A phenylalanine set in a loop between two glycines is the most distinctive residue of this site on adenosylcobinamide-phosphate guanylyltransferase from Planococcaceae. The loop leads into a helix that begins with a lysine and an arginine. The binder is a 65-residue minibinder. All structures and outcomes here are computational predictions, with no experimental measurement behind them.

Target: MHIVFGGAFNGKRQYVKEQLKTHNVDWNEARLPEIATRETVVIAGLENWVRQQLEQGFSEQYMIEQVRKIAGQKQLLQIWVLTDLNRGIVPTERIEREMRDVLGRLYQFLFHEAESITRIWYGIPQTIKGADQDENLHKNRR

Starting binder: GLPSYEEIEEFARRLFRDNQEAIEQLMEKKGEVIDVSQVTEDQYIDYLLEKYWFDLVKLYKEAQQ

Modelled complex:
């Protein structure tokens, strides 16, 4: 699986859309895929999914298990679009603090598992881990 | 059913281009003040989808009525 990450206003989603323009993509915004009907999946807006899960009373352990199940589907070409958690404002609300804690644990797992990591800054990709995304997206998966 | 990512992205781009007041009201309601004069449309849409996804979905559904 592959990570594309950066802070707000960096154009992460447009970068991924362009890299996958020749693919039949299942784009999951603020949700996890339930049943993959396509071989290429994008998972974006993980923070919004976490907020929704916490509001519905789901545990951190449950959320970690769900993310692990998706990440473990090695037959899928997976692109996770993640926001930089180190941005400015310290949350004052309890749910926002809980979200930040859960996202920290999820990111630790996802960054460890990723075959490649690309940072986007002002629309400019920088490969942090593995081969660049264009090269990875042309590979046959096994 | 739920709107697709593409439908919501296109809707957000239309708001950005044609109805900045709607975007400003959305941000004011959430207590955010953002100076967007220094960012491209793609950068701004990335932010809107990241921070306001559910609000955009709600507005989109209301506009379909």
């Amino acid at each position: 699986m592959h990570i594309v990450f950066g802070g707000a206003f960096n154009g992460k989603r447009q970068y991924v859309k362009e890299q996958l323009k020749t693919h039949n993509v299942d784009w999951n915004e603020a949700r996890l895929p339930e049943i993959a009907t396509r071989e290429t999946v994008v998972i974006a807006g993980l923070e919004n999914w976490v907020r929704q899960q916490l509001e519905q009373g789901f545990s951190e352990q449950y959320m970690i298990e769900q993310v692990r199940k998706i990440a473990g589907q090695k037959q899928l070409l997976q692109i996770w679009v993640l926001t930089d958690l180190n941005r400015g404002i310290v949350p004052t609300e309890r749910i926002e603090r809980e979200m930040r804690d859960v996202l920290g644990r999820l990111y630790q797992f996802l960054f460890h598992e990723a075959e490649s990591i690309t940072r986007i800054w002002y629309g400019i990709p920088q490969t942090i881990k593995g081969a660049d995304q264009d090269e990875n997206l042309h590979k046959n998966r096994r | 059913g739920l709107p697709s990512y593409e439908e919501i992205e296109e809707f957000a781009r239309r708001l950005f281009r044609d109805n900045q007041e709607a975007i400003e009201q959305l941000m004011e309601k959430k207590g955010e003040v953002i100076d967007v004069s220094q960012v491209t449309e793609d950068q701004y849409i990335d932010y809107l989808l990241e921070k306001y996804w559910f609000d955009l979905v709600k507005l989109y559904k209301e506009a379909q009525q």

## Variant 1: V39T

Binder Val39, in a loop, rests against target Phe9. Its replacement by threonine is predicted to be tolerated, and the starting design remains the running best. Thr39 still meets the ring, probably because it resembles valine in shape, although binder Gln43 loses its hydrogen bond to the Phe9 backbone.

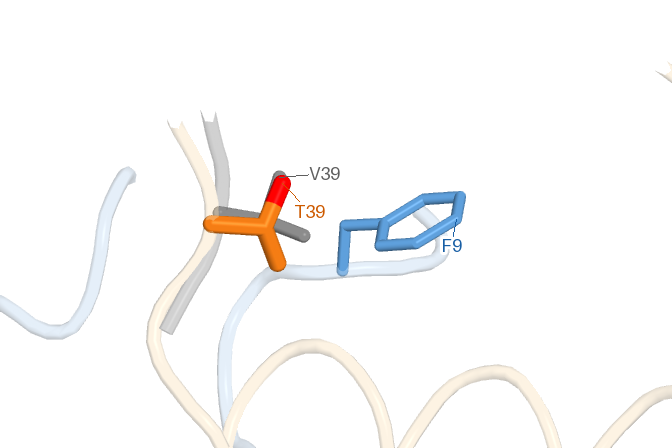
V39T beside target Phe9, with the old side chain gray, the new one orange and the target blue. The close-ups each come from a single predicted structure, whose polar contacts are dashed; the text follows the consensus of the predictions, so the two can differ.

## Variant 2: Q43G, Y47F, L49F, E50D

These replacements lie in binder helix 2. Gln43 contacts target Phe9 and Asn10, Tyr47 covers target Ala8 and Phe9, and Leu49 touches target Arg13. Glu50 forms salt bridges with target Lys12 and Arg13 but sits near target Glu47.

The predicted effect is positive, and all four enter the running best. Asp50 keeps the salt bridges without crowding Glu47, which may relieve repulsion. Phe49 adds contacts with target Glu29 and Asn48, Phe47 keeps its partners, and Gly43 only grazes the target. No single replacement can be credited.

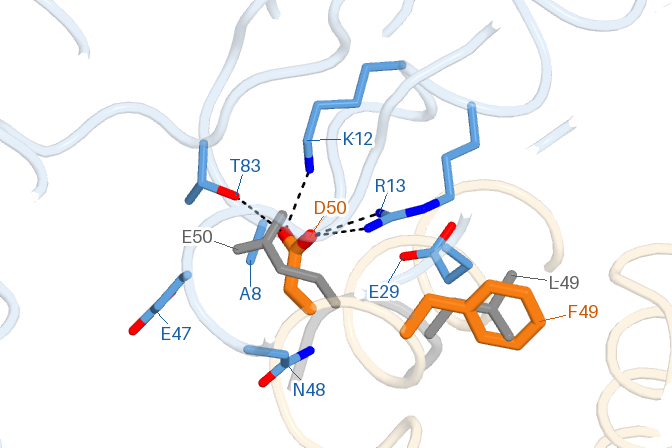
E50D and L49F near target Lys12, Arg13, Glu29, Glu47 and Asn48.

## Variant 3: G43R, F54P

Binder Gly43 skims the target's Phe9 loop, while Phe54 lies against target Ala30, Asn48 and Gln52. Replacing both is predicted to be severely damaging. Arg43 gains contacts, including target Tyr122, but Pro54 retains only Asn48. Proline removes an aromatic surface and may also distort helix 2.

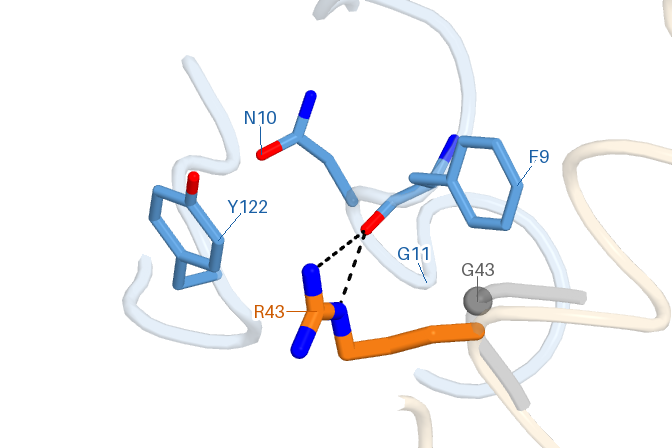
G43R with target Phe9, Asn10, Gly11 and Tyr122.

## Variant 4: I34V, V39L, D46H, D50H

Binder Ile34 and Val39 touch target Phe9, and Asp46 and Asp50 both pair with target Lys12 and Arg13. The predicted effect is strongly negative. No reliable binding arrangement emerges, so the new contacts are unknown. Exchanging two carboxylates for bulky, mostly neutral histidines is a plausible cause.

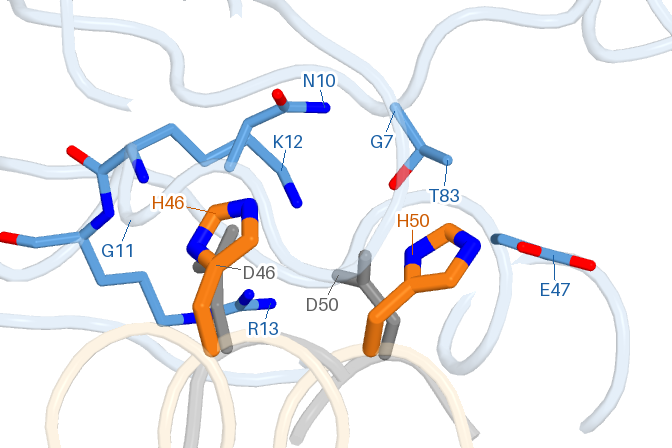
D46H and D50H, laid onto the earlier pose, near target Lys12, Arg13 and Thr83.

## Variant 5: I34V

Binder Ile34, a loop residue touching target Phe9, now changes alone. Valine is predicted to be tolerated, leaving the running best unchanged. It still reaches Phe9, which suggests that the damage in variant 4 comes from the other replacements.

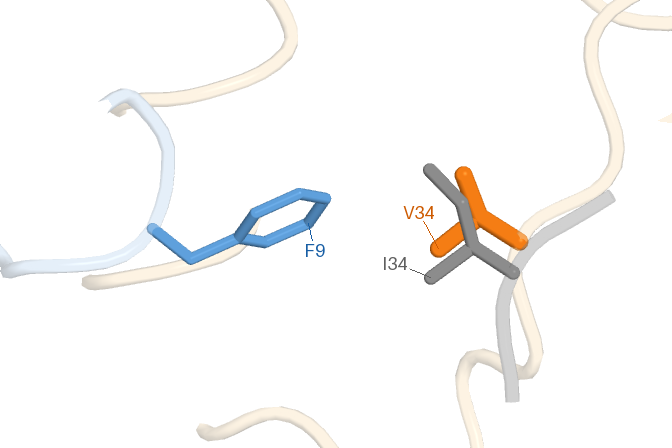
I34V next to target Phe9.

## Variant 6: M27I, E32Y

Neither binder Met27, in helix 1, nor Glu32, in the loop, makes a lasting target contact. Together the replacements are predicted to be advantageous, and both are carried forward. Ile27 and Tyr32 join the cluster around target Phe9, while binder Asp35 and Gln38 now engage target Tyr122. Fuller burial of the hydrophobic Phe9 ring probably helps, though the two contributions cannot be separated.

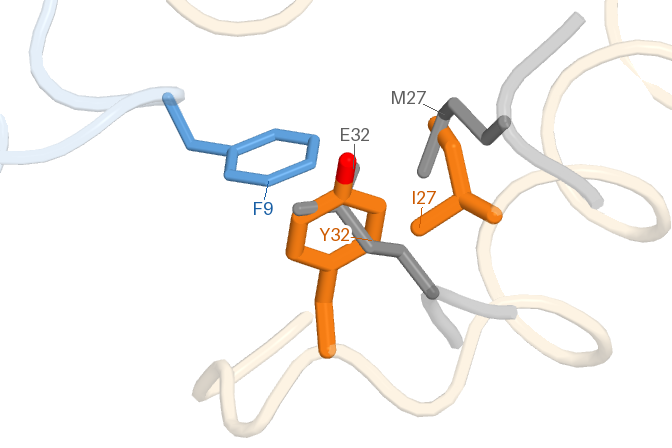
M27I and E32Y around target Phe9, with the old binder laid onto the new pose.

## Variant 7: I27L, D50E

Binder Ile27 touches target Phe9. Asp50 bridges target Lys12 and Arg13 and hydrogen-bonds to target Thr83. Here the predicted effect is negative. Leu27 keeps its contact, but Glu50 again approaches target Glu47. Binder Lys51 loses a salt bridge to Glu47, and Asp35 leaves target Tyr122. Repulsion from the longer acid would fit variant 2, although leucine may contribute.

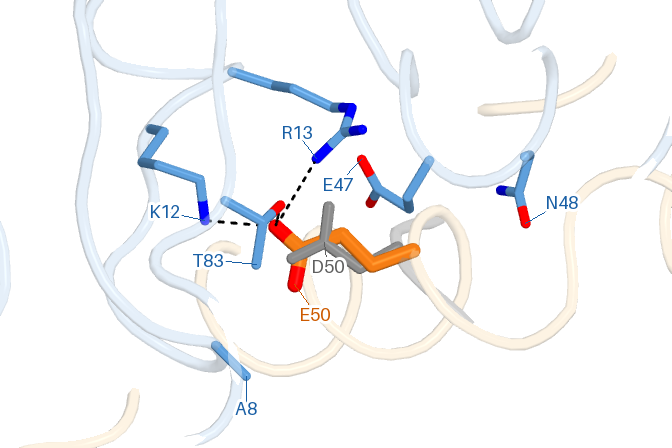
D50E among target Lys12, Arg13, Glu47 and Thr83.

## Variant 8: I34P, G43Y, D50E, K51N

Binder Ile34 meets target Phe9 and Gly43 brushes it. Asp50 pairs with target Lys12 and Arg13, and Lys51 with target Glu47. The combination is predicted to be highly damaging. Glu50 sits near Glu47, with Asn51 offering no compensating charge. Tyr43 reaches target Gly123, but binder Ile27 and Tyr32 lose Phe9, perhaps because the new ring or the proline displaces them.

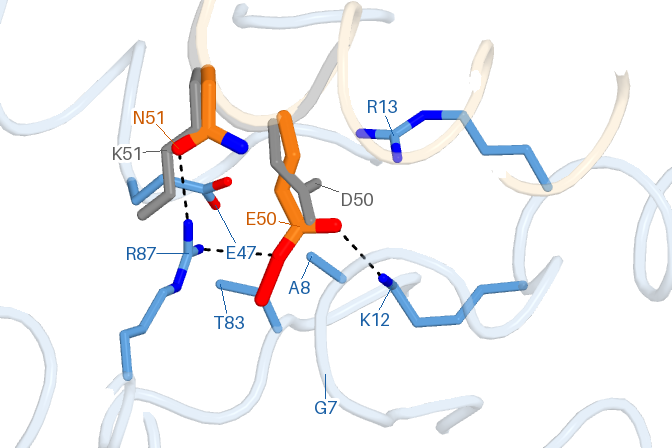
D50E and K51N near target Lys12, Arg13, Glu47 and Arg87.

## Variant 9: F47Y

Binder Phe47 lies over target Ala8 and Phe9. Restoring the original tyrosine is predicted to be advantageous and gives a new running best. Tyr47 keeps the packing and gains a backbone-to-backbone hydrogen bond with Ala8, while binder Lys51 loses its salt bridge. The new bond does not involve the hydroxyl, so the benefit may come from a subtle shift in seating.

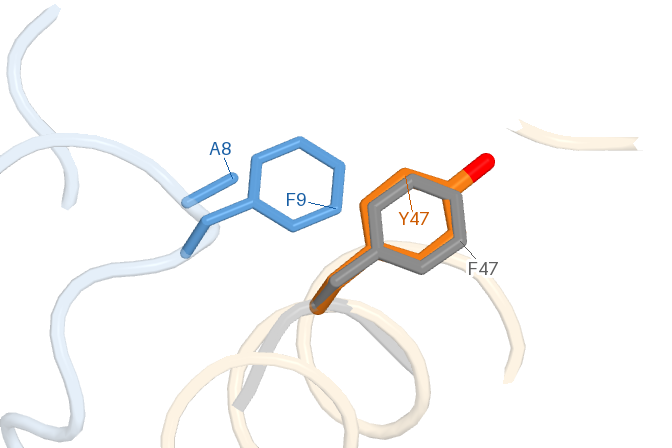
F47Y against target Ala8 and Phe9.

## Variant 10: Q38W, Y47M, D50N, W53R

Binder Gln38 touches target Tyr122, and Tyr47 covers target Ala8 and Phe9. Asp50 pairs with target Lys12 and Arg13, and Trp53 rests on target Glu29 and Ala30. The predicted effect is sharply negative, and the binder cannot be placed with confidence. Losing a charge and two aromatic contacts at once may remove too much support.

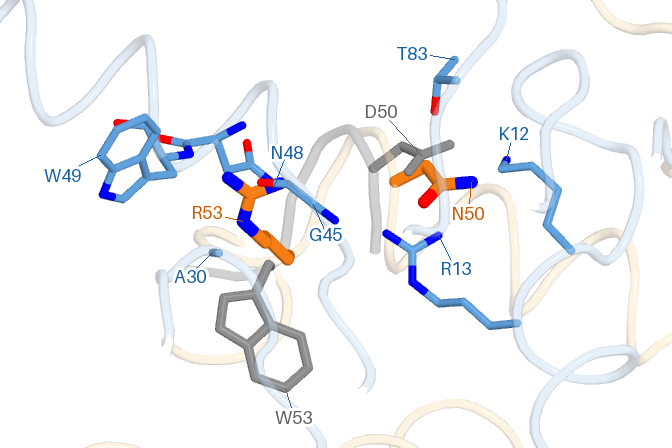
D50N and W53R, laid onto the earlier pose, near target Lys12, Arg13, Ala30 and Asn48.

## Variant 11: D46W

Binder Asp46 hydrogen-bonds to the backbone of target Gly11, Lys12 and Arg13 and forms salt bridges with the latter two. Tryptophan is predicted to be severely damaging, with no dependable pose. Backbone NH groups at the start of a helix often cradle an anion, and a large neutral ring probably neither fits nor satisfies them.

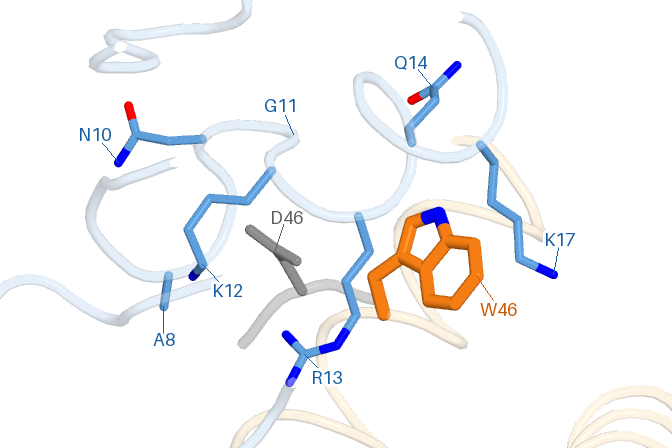
D46W with target Asn10, Gly11, Lys12 and Arg13.

## Variant 12: D46E

Binder Asp46, nestled against target Gly11, Lys12 and Arg13, grows by one methylene and keeps its charge. The predicted effect is strongly negative. Glu46 preserves the salt bridges but loses the hydrogen bonds to the Gly11 and Lys12 backbone, and binder Asp35 loses target Tyr122. Charge alone seems insufficient: the carboxylate also needs a precise reach.

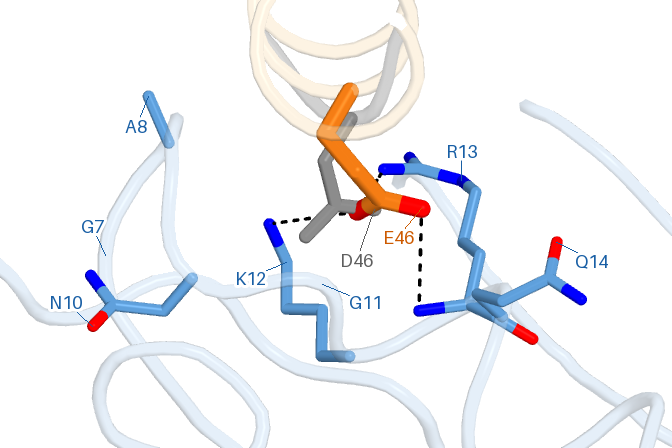
D46E beside target Gly11, Lys12, Arg13 and Gln14.

## Variant 13: D46N, F54Y

Binder Asp46 engages target Gly11, Lys12 and Arg13, while Phe54 contacts target Ala30, Asn48 and Gln52. This pair of replacements is predicted to be highly damaging. Tyr54 keeps its packing and adds hydrogen bonds, whereas Asn46 loses the salt bridges and the bonds to Gly11 and Lys12. The neutral amide is the likelier cause, suggesting that size alone is also insufficient.

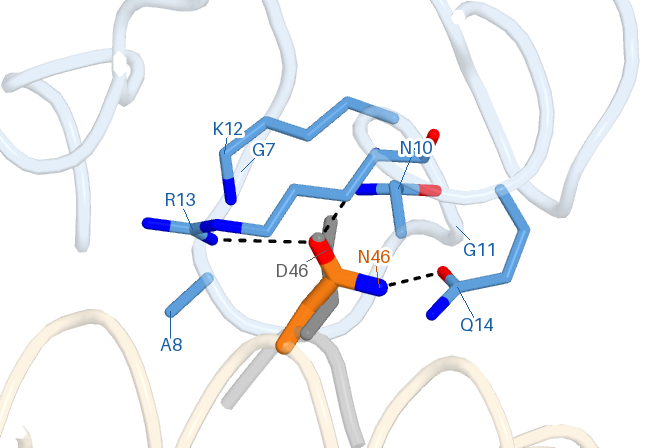
D46N near target Asn10, Gly11, Lys12, Arg13 and Gln14.

## Variant 14: Y32L, D35M, F49Y, D50S

In the binder loop, Tyr32 touches target Phe9 and Asp35 holds target Tyr122. In helix 2, Phe49 lies along target Arg13, and Asp50 pairs with that arginine and target Lys12. A large negative effect is predicted. Leu32 and Met35 make no steady contact, Tyr49 adds target Glu29, and Ser50 trades the salt bridges for a hydrogen bond to target Glu47. The losses probably add up.

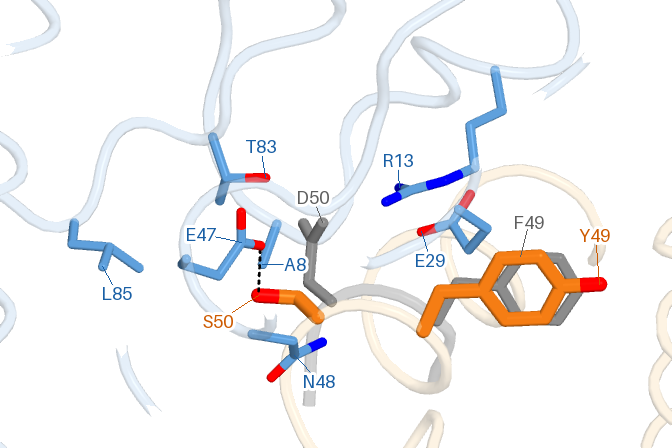
D50S and F49Y among target Arg13, Glu29, Glu47 and Asn48.

## Variant 15: Y5R, D46K

Binder Tyr5, in helix 1, touches target Arg13, Trp27 and Glu29, and Asp46 pairs with target Lys12 and Arg13. The replacements are predicted to be severely damaging, and no trustworthy complex results. Both put positive charge beside basic target residues, so repulsion is a likely reason.

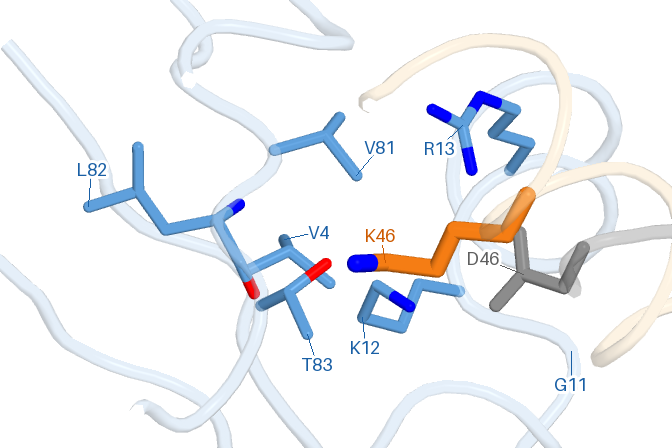
D46K, laid onto the earlier pose, near target Gly11, Lys12 and Arg13.

## Variant 16: R13G, F49Y

The binder's own Arg13 hydrogen-bonds to target Gln14, while Phe49 contacts target Arg13 and Asn48. The predicted effect is strongly negative. Tyr49 adds target Glu29, but Gly13 loses Gln14, and binder Tyr47 loses its backbone bond to target Ala8. Glycine may destabilize helix 1, although Tyr49, never tested alone, could share the blame.

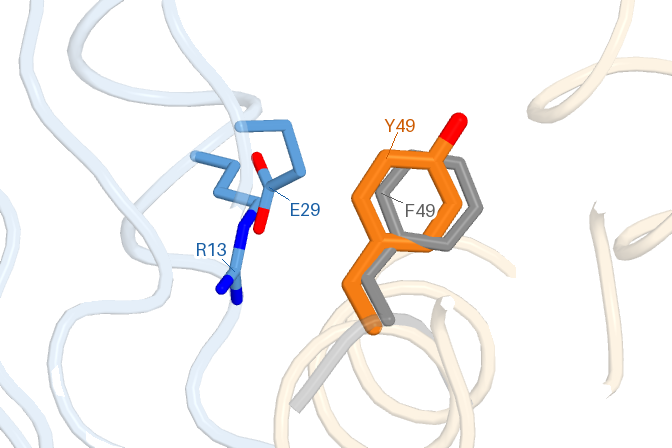
F49Y with target Arg13 and Glu29.

## What the predictions favor

The overall best is variant 9, predicted to be far better than the start and to have a confidently modelled interface. It carries M27I, E32Y, Q43G, L49F and E50D.

Final binder: GLPSYEEIEEFARRLFRDNQEAIEQLIEKKGYVIDVSQVTEDGYIDYLFDKYWFDLVKLYKEAQQ

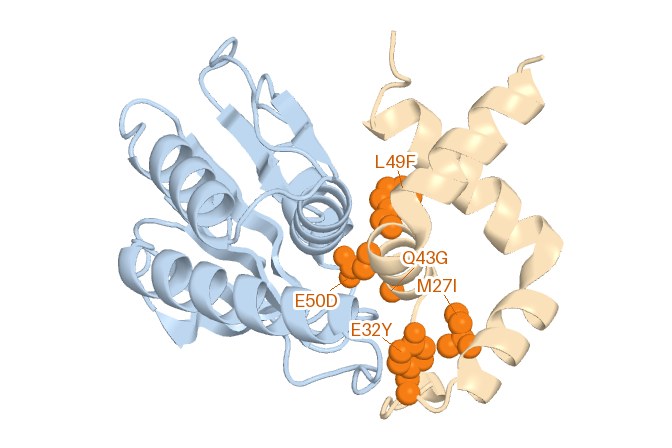
The final complex, with the target pale blue, the binder pale orange and side chains that differ from the start as orange spheres.

The predictions most clearly favor aspartate at binder position 46, where a short acid meets both the backbone and the charges of target Lys12 and Arg13. Aspartate also appears preferable at 50, reaching the same pair while avoiding target Glu47, though that evidence comes from combined replacements.

Around target Phe9, they favor a largely hydrophobic enclosure of binder Ile27, Tyr32, Ile34, Val39, Tyr44 and Tyr47. Tyrosine is preferred to phenylalanine at 47, and valine at 34 or threonine at 39 is tolerated. Binder aromatics at 5, 49, 53 and 54 cover the neighboring surface, while Asp35 and Gln38 meet target Tyr122.

The predictions argue against lengthening, neutralizing or reversing the charge of the acids at 46 and 50. With less certainty, they also disfavor proline at 34 or 54, bulky residues at 43, glycine at 13 and tyrosine at 49.